# Fitting a helical minibinder to CsbD

The binder covers a largely helical surface of CsbD, a bacterial general stress protein, where a strip of alanine, isoleucine, valine and leucine side chains runs among charged residues. Both of the binder's helices lie against it.

Target sequence: MSNESKRAEGAAEELGGKIKKGIGQLIGNEQMEAEGAAKELKGEAKQEAAKAAERVKGAIEEATGAIKNRVGHLIDNEQMQAEGRARELKGEARQKANE

Starting binder: SEKKEKIIEDLEEKLEEPIEILEVVVEELKKSPGSEEVREDLEELFKELVELIKFIIKVIKIVKKQ

Structure prediction before any mutation:
């Protein structure tokens, strides 16, 4: 096994470690955000509950689209770039329409 | 009820695209991206995707418990 192969394996293990560490950091905050969103859906009057549900869906669409667009740019995938931007805009519009 | 079930179905559907994007990011990271900056950006996006997926799953679980 060459020195270059050993460095590539080390980089892959380091990357896996960074990903695991990032996941661990995110788990702690995820529950609090999810509980807040679920309470919003539960605690609204019927009309306001429907608007809250749409805002949650819009926030998810916006985040998904933004990430997809950035991934598309990083890997030079024009379809992902366009689909990501469209999703991001749709999510923003959904949120704004349900303020 | 019917409204709750619709919300759950919509949220379950919203998991599909983030998971697909996550798979793309993982495949790109396996290719050893050409620059460290690109690798670091992809790692950050992987983290954001995992957080988003976990968020959606937790909302679904909390809504189901009602």

All complexes here are modeled, and the binding outcomes are predicted from them rather than measured. Each variant is compared with the working design, the best binder so far. Substituted residues always belong to the binder.

## 1. Leu29 and Phe55

Valine goes in place of Leu29, which has no steady target contact, and glutamine in place of Phe55, which rests against target Glu33, Ala34 and Ile60. The pair is predicted to weaken binding and is dropped. Neither new residue holds a contact, and the binder shifts, losing contacts near its C-terminus. Removing the hydrophobic ring probably loosens the second helix.

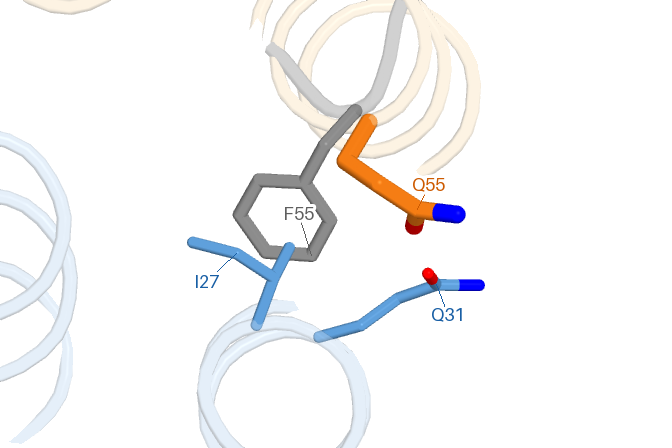
Glutamine (orange) in place of Phe55 (gray), with target Ile27 and Gln31 (blue). Here and below, any dashes link polar atoms that lie close in one sampled model; the text goes by what most predictions agree on, which may be fewer bonds.

## 2. Glu17 and Lys58

This variant has tyrosine in place of Glu17 and isoleucine in place of Lys58. Glu17, on the first helix, touches target Thr64 and forms salt bridges with Lys68 and Arg87; Lys58 meets target Ala34. Predicted binding weakens, so the starting design stays. Tyrosine still touches target Thr64 and Arg87, and isoleucine adds target Glu30 and Gln31, but this packing apparently cannot replace the lost charge pairs.

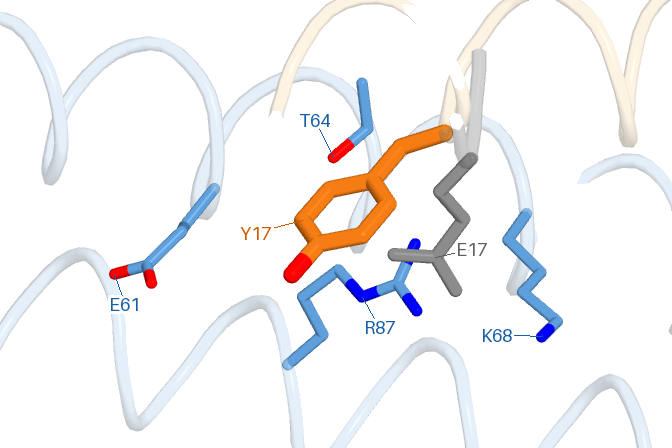
Tyrosine in place of Glu17, with target Thr64, Lys68 and Arg87.

## 3. Lys14 and Lys47

Asparagine stands in place of Lys14, which touches target Ile60 and pairs with Glu61, and arginine in place of Lys47, which has no steady partner. Predicted binding hardly changes, and neither is kept. Asparagine retains only target Ile60, while arginine finds nothing. Lys14 also lies near the target's positive Arg94, so relieved repulsion may offset the lost salt bridge.

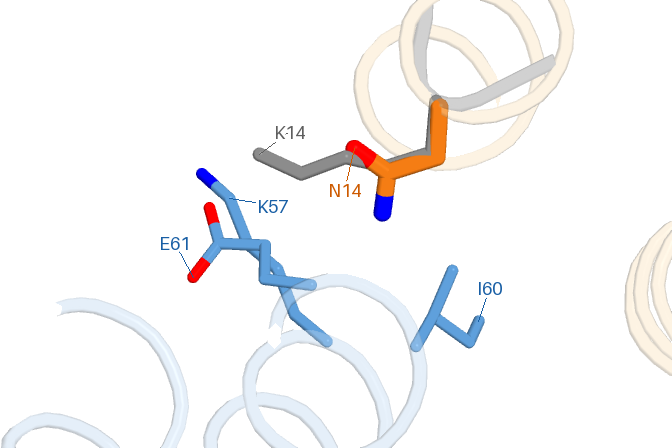
Asparagine in place of Lys14, with target Lys57, Ile60 and Glu61.

## 4. Glu28 and Leu45

Next come serine in place of Glu28, which lies against target Ile75, and glutamate in place of Leu45, which meets target Arg70 and Val71 from the second helix. Together they are predicted to strengthen binding, and both enter the working design. Serine only grazes Ile75, whereas glutamate preserves leucine's contacts and adds a salt bridge to Arg70. That bridge is the likelier cause, though the substitutions are not tested separately.

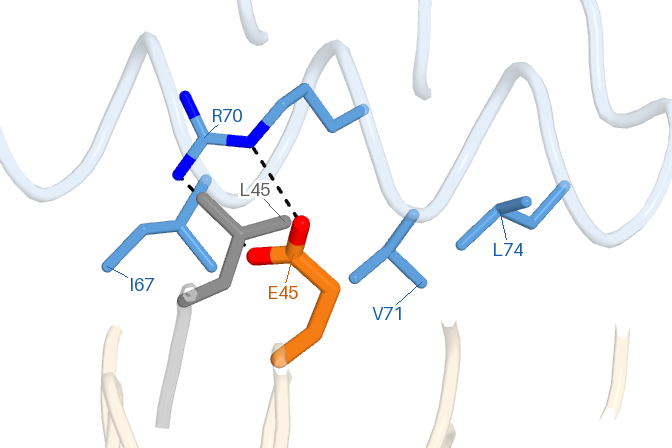
Glutamate in place of Leu45, with target Arg70 and Val71.

## 5. Lys58 and Ile62

Histidine goes in place of Lys58, now just brushing target Gln31 and Ala34, and arginine in place of Ile62, which contacts target Glu35 and Ala38. The prediction is about level, and the working design stands. Histidine packs more closely; arginine bridges to Glu35 but loses Ala38, perhaps an even trade.

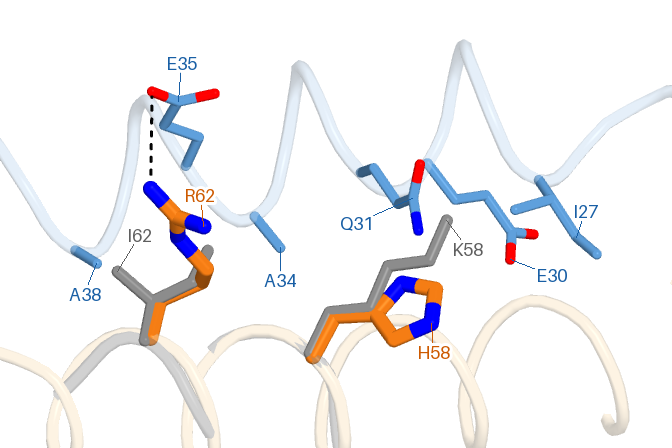
Arginine in place of Ile62 and histidine in place of Lys58, with target Gln31, Ala34 and Glu35.

## 6. Asp41 and Glu51

Here tryptophan is in place of Asp41, which leans on target Leu74, and alanine in place of Glu51, which skims target Gly16 and Ile23. This is predicted to weaken binding greatly and is discarded. The binder cannot be placed reliably, so contacts offer no explanation, although crowding by the bulky tryptophan is conceivable.

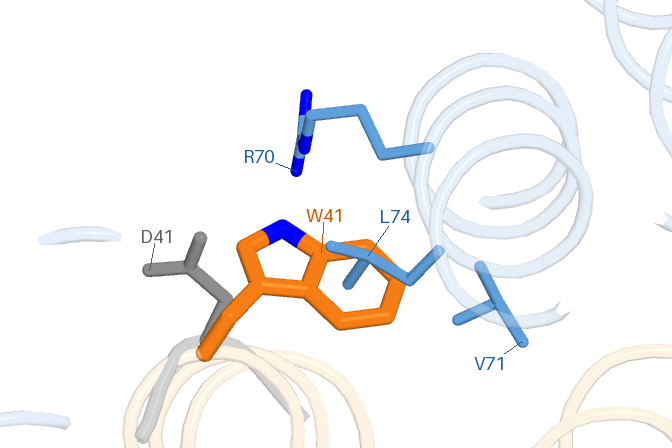
Tryptophan in place of Asp41, overlaid on the working design's pose, with target Arg70, Val71 and Leu74.

## 7. Lys47 and Lys58

Arginine goes in place of both Lys47, which lacks steady contacts, and Lys58, which brushes target Gln31 and Ala34. Predicted binding stays much the same, and neither is adopted. Arg58 settles against those two residues while Arg47 remains unengaged. As with histidine, closer packing at position 58 seems to add little.

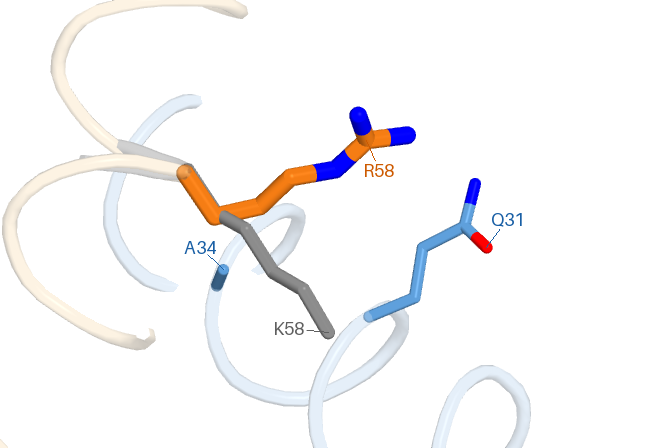
Arginine in place of Lys58, with target Gln31 and Ala34.

## 8. Lys3 and Ile56

The substitutions are alanine in place of Lys3, which grazes target Lys46, and methionine in place of Ile56, which sits against target Ile60. No appreciable change is predicted, so the working design remains. Alanine makes no steady contact and methionine keeps Ile60, suggesting that another hydrophobic shape can serve at position 56.

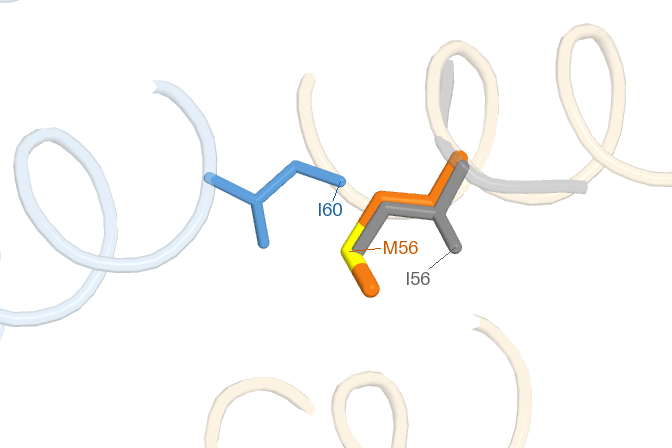
Methionine in place of Ile56, with target Ile60.

## 9. Lys3 and Phe46

Glutamate goes in place of Lys3, beside target Lys46, and tyrosine in place of the binder's Phe46, which has no steady target contact. The variant is predicted to strengthen binding and becomes the working design. Glu3 forms a salt bridge with target Lys46, and Tyr46 reaches target Ala12 and Leu15. The charge reversal, the added packing or both could be responsible.

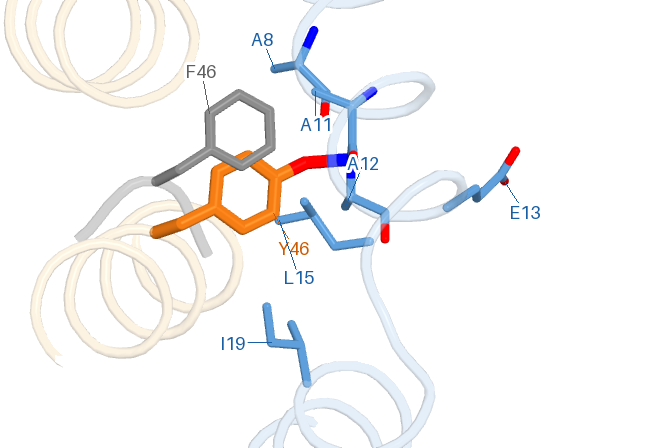
Tyrosine in place of Phe46, with target Ala12 and Leu15.

## 10. Leu22 and Glu45

Valine stands in place of Leu22, which has no steady partner, and isoleucine in place of Glu45, which bridges to target Arg70 and touches Val71. Predicted binding weakens sharply, and both are dropped. Isoleucine keeps the packing without the bridge, valine stays unengaged, and the shifted binder loses contacts from Ile21 to target Val71 and from Glu48 to target Ile67. Losing the charge probably matters, though valine may also disturb the binder's own fold.

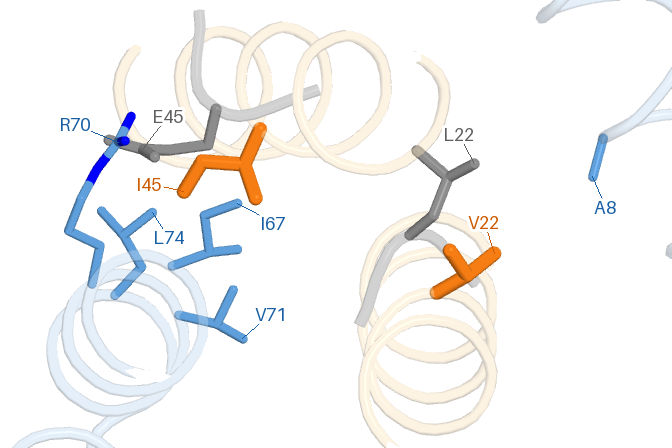
Isoleucine in place of Glu45 and valine in place of Leu22, with target Ile67, Arg70 and Val71.

## 11. Glu17 and Leu22

Tyrosine goes in place of both Glu17, the partner of target Lys68 and Arg87, and the unengaged Leu22. Weaker binding is predicted, and the variant is set aside. The binder docks differently, with Tyr17 on target Ala59 and Tyr22 skimming target Val56 and Ile60. Both variants carrying Tyr17 lose the same salt bridges, which suggests that these help position the first helix.

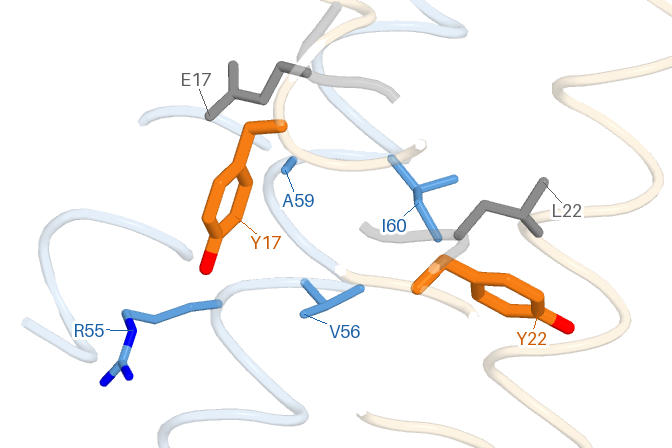
Tyrosines in place of Glu17 and Leu22, with target Val56, Ala59 and Ile60.

## 12. Leu52 and Val59

This variant puts arginine in place of Leu52, which nestles against target Ala63 and Thr64, and methionine in place of Val59, which touches target Ala34. It is predicted to weaken binding severely and is not kept. No dependable docking emerges, so any reason is tentative: a long, charged side chain may fit poorly against those small, uncharged residues.

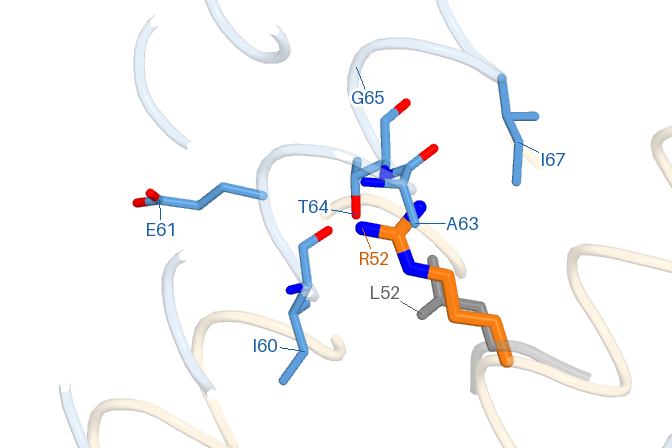
Arginine in place of Leu52, overlaid on the working design's pose, with target Ala63 and Thr64.

## 13. Glu2 and Ile7

Near the N-terminus, lysine goes in place of Glu2, which holds no contact, and tyrosine in place of Ile7, which touches target Ala53. Predicted binding strengthens, and both are carried forward. Lys2 stays free, while Tyr7 packs against target Ala53 and Lys57 and hydrogen-bonds to the Ala53 backbone. The binder shifts: its Leu42 gains target Ile75, its Glu3 loses target Lys46, and its Asp10 stops packing against Lys57. Tyrosine's ring and hydroxyl plausibly outweigh those losses, though its effect is not isolated.

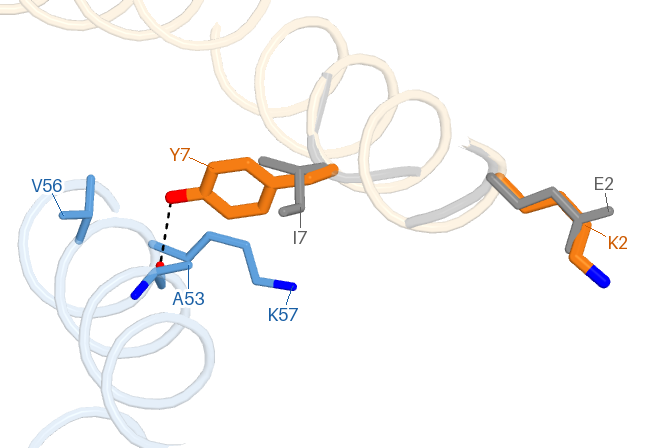
Tyrosine in place of Ile7 and lysine in place of Glu2, with target Ala53 and Lys57.

## 14. Leu11 and Ile62

Glutamate stands in place of Leu11, which lightly touches target Lys57 and Ile60, and methionine in place of Ile62, now grazing target Gln31 and Glu35. The pair is predicted to weaken binding greatly and is rejected. Glutamate only brushes Ile60, and methionine holds no contact. Binder Tyr7 loses its hydrogen bond, and both it and Asp10 lose target Lys57. A charge beside hydrophobic Ile60 may unsettle this whole region.

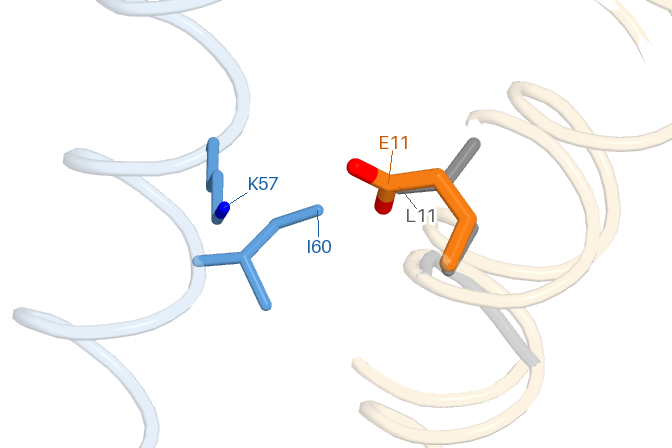
Glutamate in place of Leu11, with target Lys57 and Ile60.

## 15. Glu44 and Glu45

Tyrosine goes in place of Glu44, which has no steady partner, and aspartate in place of Glu45, which engages target Arg70 and Val71. Predicted binding is essentially unchanged, and neither is retained. Tyrosine reaches target Ile19; aspartate keeps glutamate's contacts, including the salt bridge, and adds target Ile67. Charge seems to matter more than length at position 45.

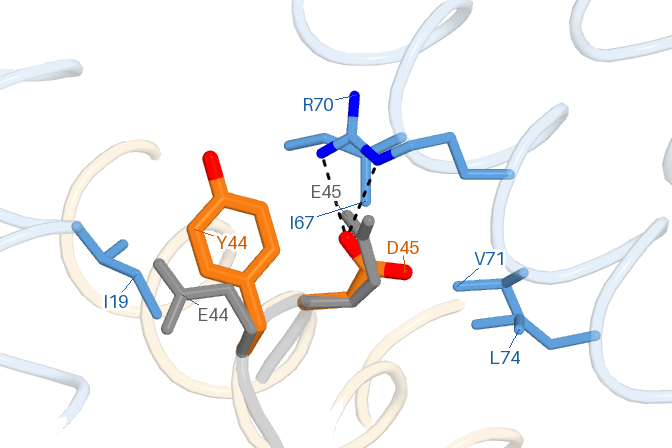
Aspartate in place of Glu45 and tyrosine in place of Glu44, with target Ile19, Ile67 and Arg70.

## 16. Glu3 and Gln66

Here tryptophan is in place of Glu3, now without a steady contact, and proline in place of Gln66, which skims target Glu35. The prediction barely moves, leaving the working design as it is. Tryptophan meets target Ala53, proline holds no contact, and binder Phe55 gains target Val56. The chain ends appear tolerant.

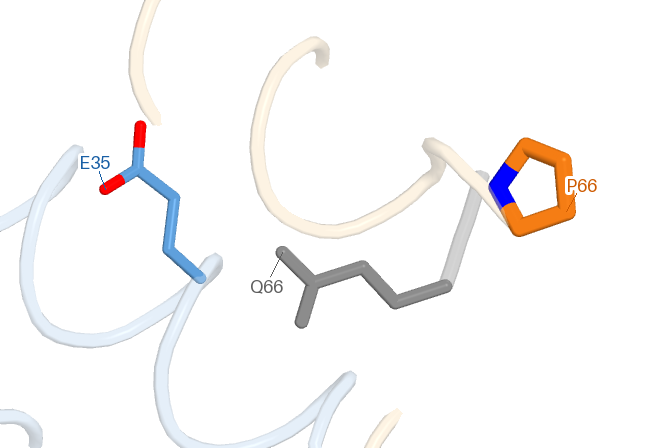
Proline in place of Gln66, with target Glu35.

## What the predictions favor

The best design is variant 13, which carries Lys2, Glu3, Tyr7, Ser28, Glu45 and Tyr46. Its interface is confidently modeled, and it is predicted to bind far more strongly than the starting binder.

Final binder: SKEKEKYIEDLEEKLEEPIEILEVVVESLKKSPGSEEVREDLEEEYKELVELIKFIIKVIKIVKKQ

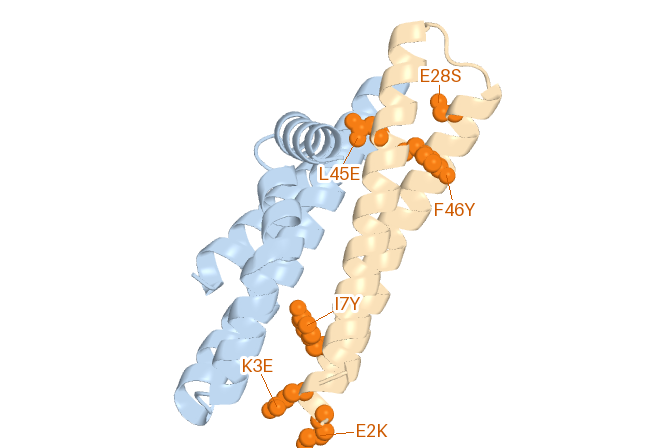
The final complex, with the target pale blue, the binder pale orange and the substituted side chains as orange spheres.

The predictions favor hydrophobic side chains along the target's strip from Ile60 to Ile75, supplied by binder Ile21, Val25, Leu42, Leu49, Leu52, Phe55 and Ile56. Beside these, they favor acids facing the target's basic residues: Asp10 for Lys57, Glu17 for Lys68 and Arg87, and Glu48 with glutamate or aspartate at 45 for Arg70. Tyrosine at binder position 7 offers both packing and a backbone hydrogen bond.

Because the substitutions come in pairs, the cautions are inferences. The predictions argue against removing the acid at binder position 17 or 45, putting polar or charged residues at 11, 52 or 55, and adding bulk at 41.